# Fitting a nanobody to an ABM domain-containing protein

How can a binder grip a surface where acidic and basic side chains crowd around a few nonpolar ones? Hydrophobic contact has to be made without stranding polar groups or bringing like charges together. That is the problem posed by the helices, strand and loops of this site on a bacterial ABM domain-containing protein.

Target sequence: MSVHVLIERRFKGSPYPEHLQAIANFRIRAMEQGGYIRGETFVSREDPREVLVLSVWSSAEQWEKWLACEERRKLEEEMAAYLDGDSRIRVLRMAADYVSEAYSAGAGGE

Starting nanobody: QVQLVETGGGLVQPGGSLRLSCTASGFTYPIEMMTWYRQAPGKQRELVAVIAFLTNTTNYTDSVRGRFTISRDNTKNMVYLQMNSLKPEDTAVYYCNVNFSKSWGQGTQVTVSS

The two are predicted to dock like this:
């Protein structure tokens, strides 16, 4: 079952090109991992210090393999100096998948 | 605020074992992973072990792989580090962390001495 991952980062000031390039490096490295499907980076219209990354992975296991790897940790450490607070990660599934599972829950499905 | 409390450190002989625990509290967002780091005197803090919470996916630095095991209680924001076959080079203050948080606890001292 695929998962959608939202990562929210707030920068100390409006991000410079190198900050956005660092986020692009995350995407490039993520694209090299097994299970990566797609991703997009967004900047808030209301506050350009807020940057959101949406990515889609074939499974939670593939996402967590990337999340837990040393390469990703090093990228996050490099970015931390520019951030105002912690990165926030939310792992989501499609509402249709939730509804399908809830409808069959009484039958003992997963 | 996130609070991190590490326990379980101590003095042990080479080849011995210790089990560390970490409790995390005060955060307002889901914990996606917890990490053990260590810092020896005069050295930079280094990664030891990681556990991601959805599938209990783990990773380890090469120098501890096969000797250390990270685990968690699925119902709590607690993680453990089982350290076996301890060596003098494992001597350090051990810290846990949540989701690359900027918050740190005081750590727990592990000393391996013959």
């Amino acid at each position: 079952m695929s998962v959608h991952v939202l990562i929210e980062r707030r920068f100390k000031g409006s991000p410079y090109p190198e900050h956005l390039q660092a986020i692009a490096n995350f995407r490039i490295r993520a694209m090299e991992q097994g299970g990566y499907i797609r991703g997009e980076t967004f900047v808030s219209r209301e506050d350009p210090r807020e940057v959101l990354v949406l990515s889609v992975w074939s499974s939670a296991e593939q996402w967590e393999k990337w999340l837990a790897c040393e390469e990703r940790r090093k990228l996050e450490e490099e970015m931390a100096a520019y951030l105002d607070g912690d990165s926030r990660i939310r792992v989501l599934r499609m509402a249709a998948d939730y509804v399908s599972e809830a409808y069959s829950a009484g039958a003992g499905g997963e | 605020q996130v609070q991190l409390v590490e326990t379980g450190g101590g003095l042990v002989q080479p080849g011995g074992s210790l089990r560390l625990s970490c409790t995390a509290s005060g955060f307002t967002y889901p914990i996606e992973m917890m990490t053990w780091y260590r810092q020896a005197p005069g050295k930079q803090r280094e990664l030891v072990a990681v556990i991601a919470f959805l599938t209990n996916t783990t990773n380890y630095t090469d120098s501890v792989r096969g000797r250390f095991t990270i685990s968690r209680d699925n119902t709590k924001n607690m993680v453990y580090l089982q350290m076996n076959s301890l060596k003098p080079e494992d001597t350090a203050v051990y810290y846990c962390n949540v989701n690359f948080s900027k918050s740190w606890g005081q750590g727990t001292q592990v000393t391996v001495s013959s």

Every structure here is computed, and every binding outcome is inferred from those models, never measured. Numbering runs sequentially along each chain, not by an antibody scheme. Each step makes substitutions in the nanobody and is compared with the reference, the best design so far.

1. Binder Asn56 in CDR2 grazes target Glu64, while Thr57 rests on target Glu64 and Lys65. Does N56D+T57V push predicted affinity up or down? Down, sharply. Both new residues keep the old contacts, but binder Ser101 loses its hydrogen bond to target Asp86. This step cannot apportion the blame.

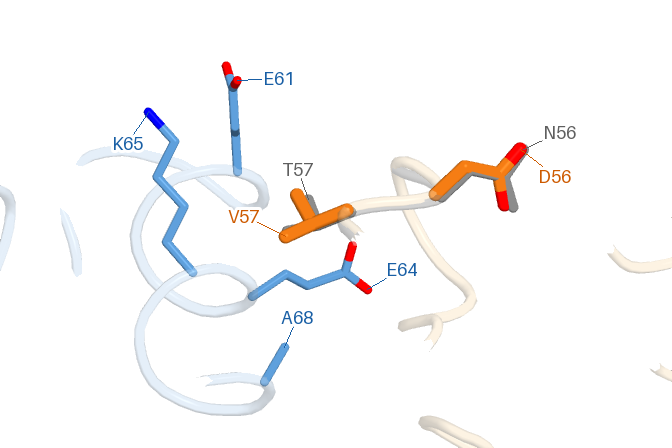
N56D+T57V near target Glu61, Glu64, Lys65 and Ala68, with old side chains gray, new ones orange and target residues blue. These views use one predicted model apiece and draw its polar contacts as dashes; the discussion ignores those that don't recur across predictions.

2. In CDR1, binder Thr28 brushes target Arg88 and Met33 lies against target Leu67. Does T28Y+M33R damage predicted binding? It does, severely, and the binder cannot be placed reliably. A charged arginine may suit the leucine poorly, though the tyrosine could also be responsible.

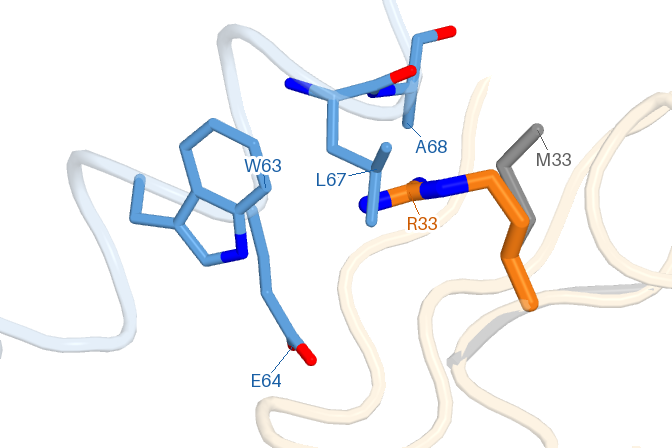
M33R, with the variant laid onto the earlier pose, near target Trp63, Glu64, Leu67 and Ala68.

3. Binder Thr57 sits against target Glu64 and Lys65. Following T57V alone, how does predicted binding compare with the reference? It is far worse, with no trustworthy docking geometry. Valine trades a hydroxyl for a methyl group, which this starting design seems not to tolerate.

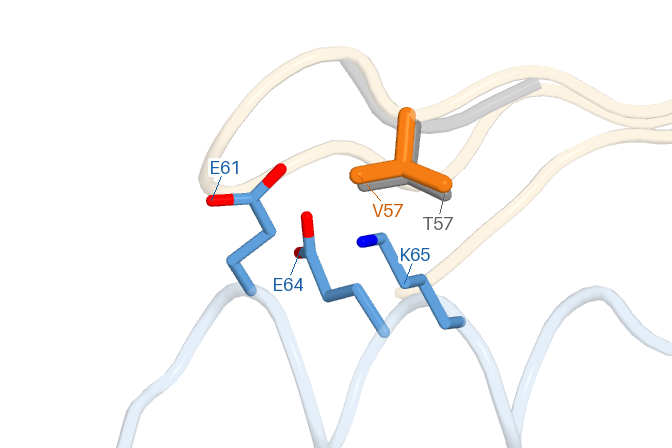
T57V beside target Glu61, Glu64 and Lys65.

4. Binder Asn56 skims target Glu64, and Phe100 in CDR3 contacts target Leu67, Arg73 and Glu76. Is there any binding benefit from N56D+F100Y? Yes, a predicted benefit, and this becomes the reference. Asp56 remains peripheral, Tyr100 keeps Arg73 and Glu76 but leaves Leu67, and binder Ser101 now rests on target Asp86 without a hydrogen bond. A hydroxyl-bearing ring may suit the charged neighbors, but this step tests only the pair.

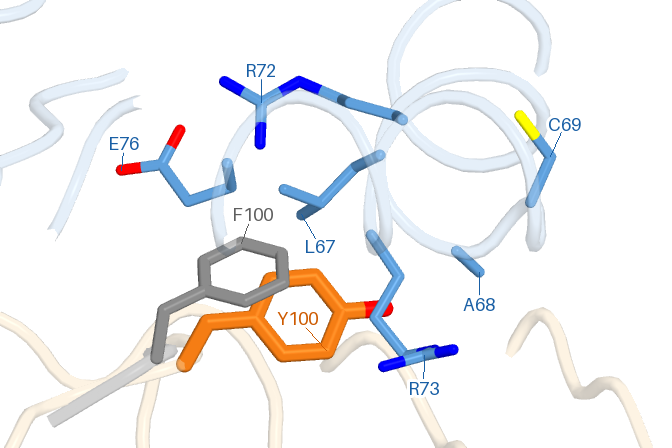
F100Y among target Leu67, Ala68, Cys69, Arg72, Arg73 and Glu76.

5. Binder Thr57 still leans on target Glu64 and Lys65. After T57V in this background, is the binder expected to attach better than before? Yes, and the substitution is carried forward. Valine touches the same residues, so contacts do not explain the reversal. This design differs from that of step 1 only by F100Y, suggesting that Val57 helps when Tyr100 accompanies it.

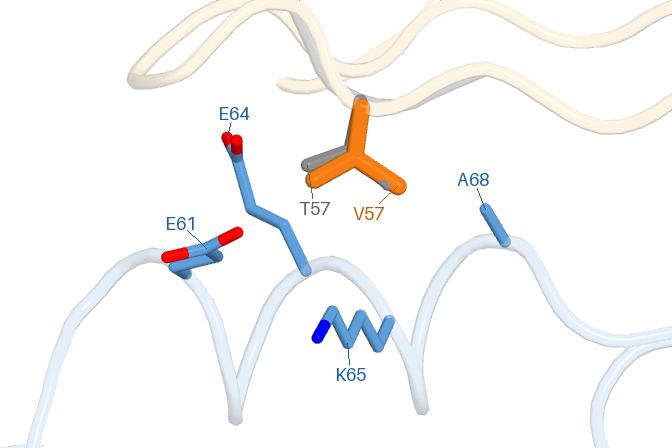
T57V beside target Glu61, Glu64, Lys65 and Ala68.

6. Binder Val57 contacts target Glu64 and Lys65, and Tyr100 contacts target Arg73 and Glu76. Which way does V57I+Y100F move predicted affinity? Down, by a wide margin. Ile57 additionally reaches target Glu61 and Phe100 regains target Leu67, so extra contact is no guarantee. Either the added bulk or the missing hydroxyl could be costly.

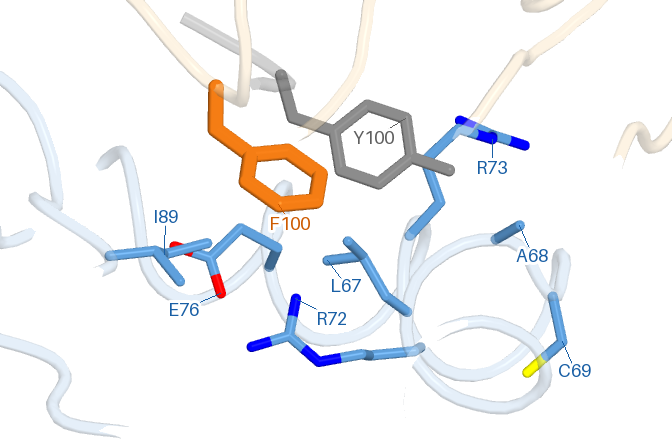
Y100F among target Leu67, Ala68, Cys69, Arg72, Arg73, Glu76 and Ile89.

7. Binder Glu32 in CDR1 lies on target Ile89, close to target Glu64. Does E32N harm binding? It doesn't; predicted binding improves, making this the reference. Asn32 keeps the Ile89 contact, and its neutral amide probably relieves repulsion between the two glutamates.

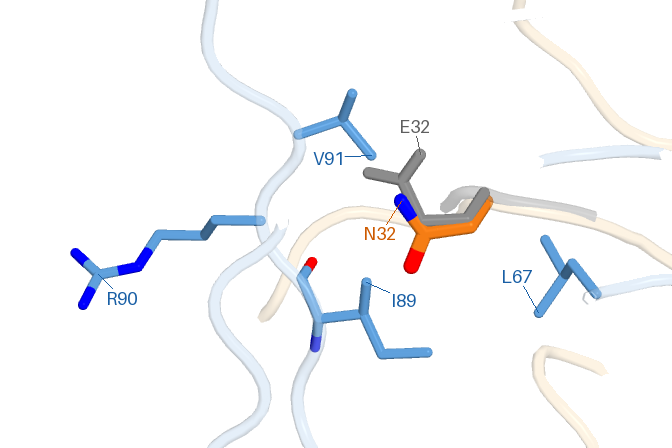
E32N near target Leu67, Ile89, Arg90 and Val91.

8. Binder Asn32 touches target Ile89, while Tyr100 lies along target Arg73 and Glu76. How does N32Y+Y100E compare with the reference? It is predicted to bind far worse, and its placement is uncertain. Tyr32 may be too large, or Glu100 may give up useful ring packing and repel Glu76.

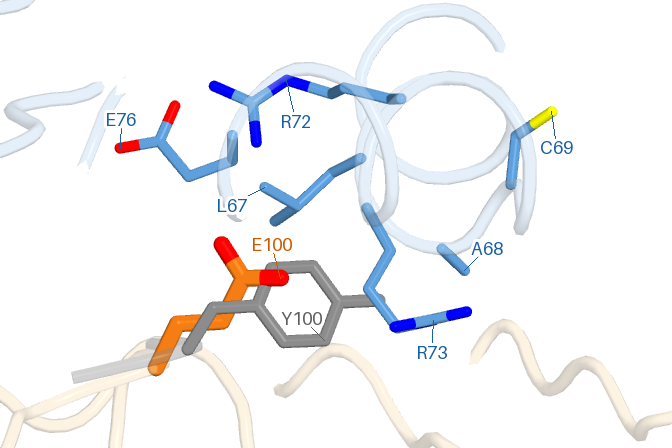
Y100E among target Leu67, Ala68, Cys69, Arg72, Arg73 and Glu76.

9. Binder Phe53 in CDR2 hydrogen-bonds to target Glu64 through its backbone. Does F53K bring any benefit? Neither benefit nor harm is predicted, and the reference stands. Lysine keeps the bond, which needs no particular side chain, and forms no salt bridge.

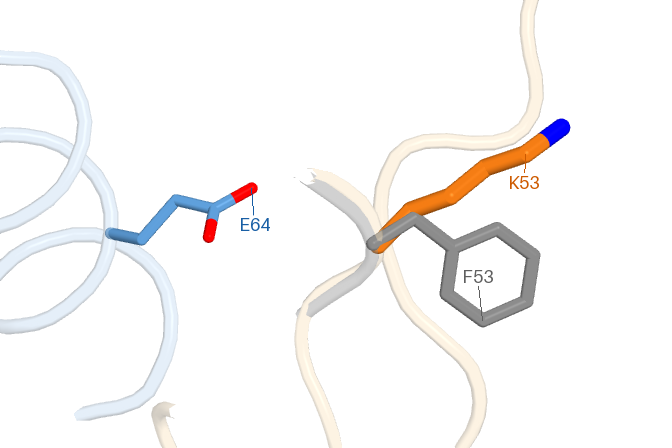
F53K beside target Glu64.

10. Binder Asn32 rests on target Ile89. Does N32F make the modelled attachment stronger? No, it is weaker. Phe32 reaches target Leu67 as well and binder Asn59 gains packing on target Ala68, but binder Tyr29 loses packing on target Asp86. The large ring may nudge CDR1 out of position.

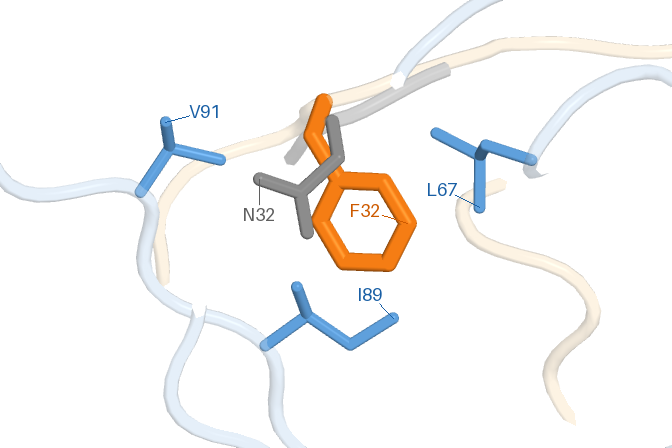
N32F near target Leu67, Ile89 and Val91.

11. Binder Tyr100 contacts target Arg73 and Glu76. Binder Lys102 hydrogen-bonds to the target backbone at Ala80 and Leu83, touches Ala80 and Gly85, and bonds to Asp86 through its own backbone. Does Y100K+K102N raise or lower predicted affinity? It lowers it greatly. Lys100 keeps Arg73 but approaches the like charge of target Arg72, while Asn102 merely grazes Asp86. Binder Tyr29 and Ser101 also lose hold of Asp86. Both repulsion and lost anchoring are plausible causes.

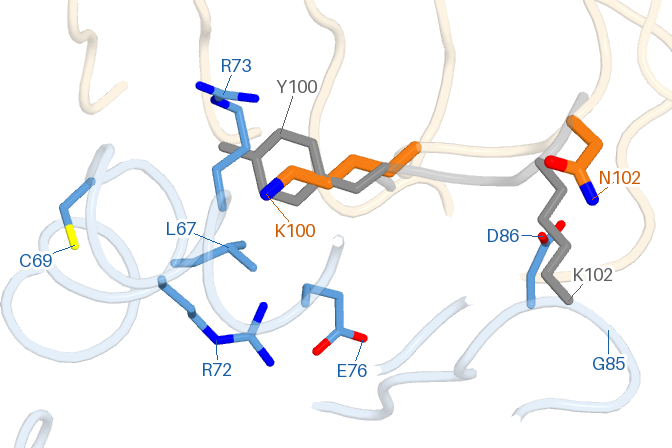
Y100K+K102N near target Leu67, Cys69, Arg72, Arg73, Glu76, Gly85 and Asp86.

12. Binder Pro30 in CDR1 sits against target Arg90. Does P30M damage binding? It doesn't; predicted binding is stable, and Pro30 stays. Met30 only brushes target Ile89, and binder Lys102 slips off target Gly85, so the lost contacts seem minor.

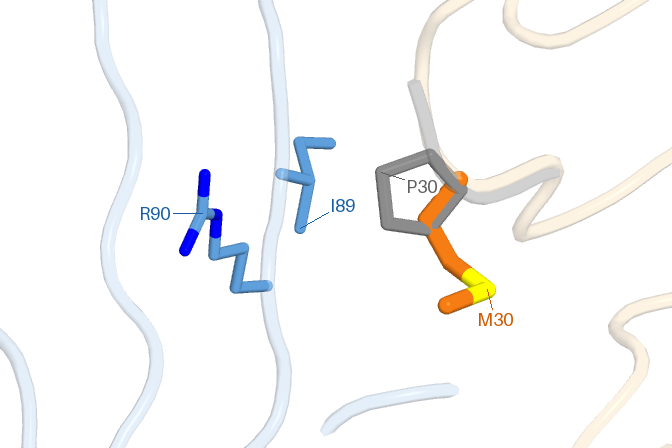
P30M beside target Ile89 and Arg90.

13. Binder Ala52 in CDR2 fits against target Glu64. Following A52M, how does the binder compare with the reference? It is expected to bind worse. Met52 extends to target Leu67 and Ala68, and binder Met33, Thr55 and Tyr100 gain contacts. However, binder Phe53 loses its bond to Glu64, Val50 leaves Ala68, and Leu47 leaves target Arg73. The longer side chain probably wedges a close fit apart.

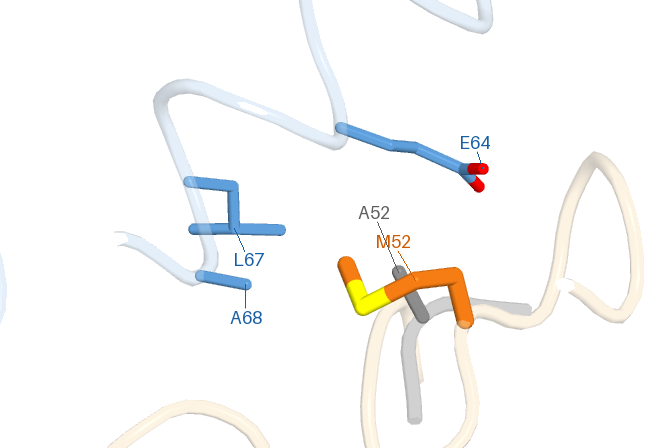
A52M against target Glu64, Leu67 and Ala68.

14. Binder Leu54 in CDR2 contacts target Glu64 and Val91, with a backbone hydrogen bond to Glu64. Is anything gained from L54Q? No gain or loss is predicted, so Leu54 remains. Glutamine preserves all these interactions, suggesting room for a polar side chain.

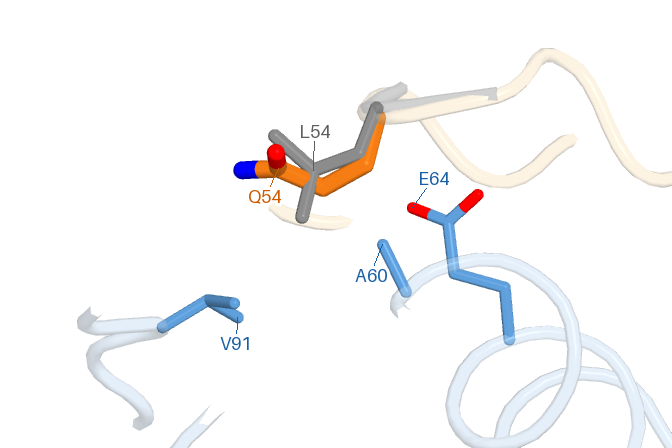
L54Q near target Ala60, Glu64 and Val91.

15. Binder Tyr29 in CDR1 hydrogen-bonds to target Asp86 and lies on Asp86 and Arg88, while Tyr100 contacts target Arg73 and Glu76. After Y29F+Y100F, is the binder predicted to attach better? No, less well. Phe29 keeps only Arg88, Phe100 keeps only Arg73, and binder Lys102 leaves target Gly85. At least one hydroxyl appears to matter.

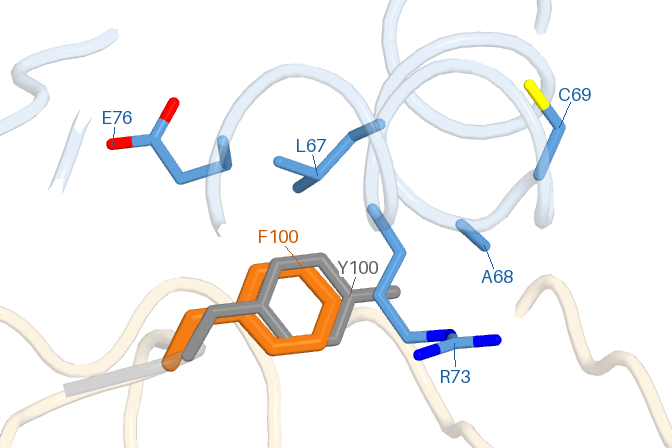
Y100F among target Leu67, Ala68, Cys69, Arg73 and Glu76.

16. Binder Leu54 touches target Glu64 and Val91, and Asn59 hydrogen-bonds to the backbone of target Ala68. Does L54R+N59A send predicted affinity up or down? Down. Arg54 keeps Val91 and the backbone bond to Glu64, but trades packing on Glu64 for target Ala60. Ala59 cannot make the amide's hydrogen bond, a plausible cost that is not tested alone.

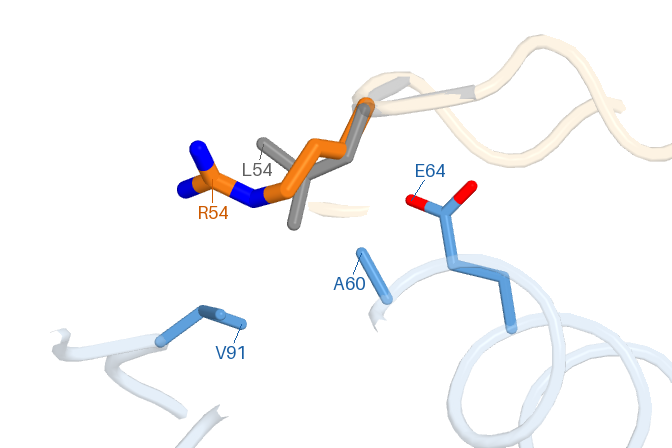
L54R near target Ala60, Glu64 and Val91.

17. Binder Phe53 holds target Glu64 by a backbone hydrogen bond. Does F53L weaken binding? It doesn't; predicted binding is about the same, and the reference stands. The bond survives, although binder Ser101 loses contact with target Asp86. As with lysine, the backbone seems to do the work.

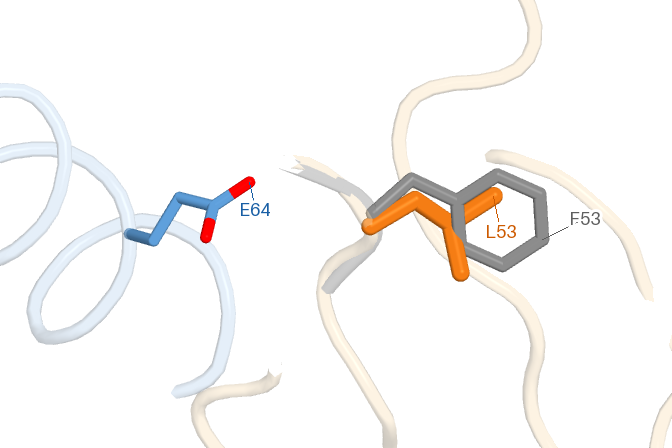
F53L beside target Glu64.

The best design is the reference from step 7, carrying E32N+N56D+T57V+F100Y. It is predicted to bind far better than the start, with a confidently modelled interface.

Final nanobody: QVQLVETGGGLVQPGGSLRLSCTASGFTYPINMMTWYRQAPGKQRELVAVIAFLTDVTNYTDSVRGRFTISRDNTKNMVYLQMNSLKPEDTAVYYCNVNYSKSWGQGTQVTVSS

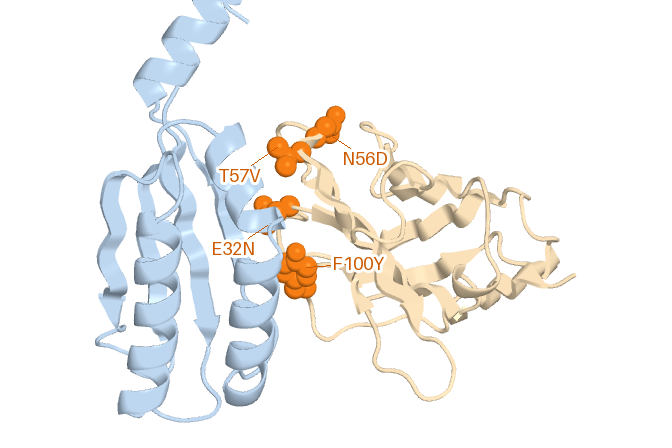
The final complex, with the target pale blue, the binder pale orange and side chains that differ from the start as orange spheres.

What does this target want from a binder? The predictions favor a CDR2 that fits closely around target Glu64, with a small residue at binder position 52, backbone hydrogen bonds from 53 to 55, and a further bond from Thr55's side chain. Positions 53 and 54 tolerate some variety, while valine at 57 is favored only alongside Tyr100. That tyrosine lies on target Arg73 and Glu76, with framework Tyr37 and Leu47 also contacting Arg73. Binder position 32, over target Ile89, does best with a small, neutral, polar side chain.

The best model also keeps binder Met33 on target Leu67, Asn59 bonded to target Ala68, and Tyr29 and Lys102 holding the target loop around Asp86, although these were changed only in pairs. The predictions argue against an acid or a bulky ring at 32, bulk at 52, and combinations that put a charge at 100 or remove its hydroxyl.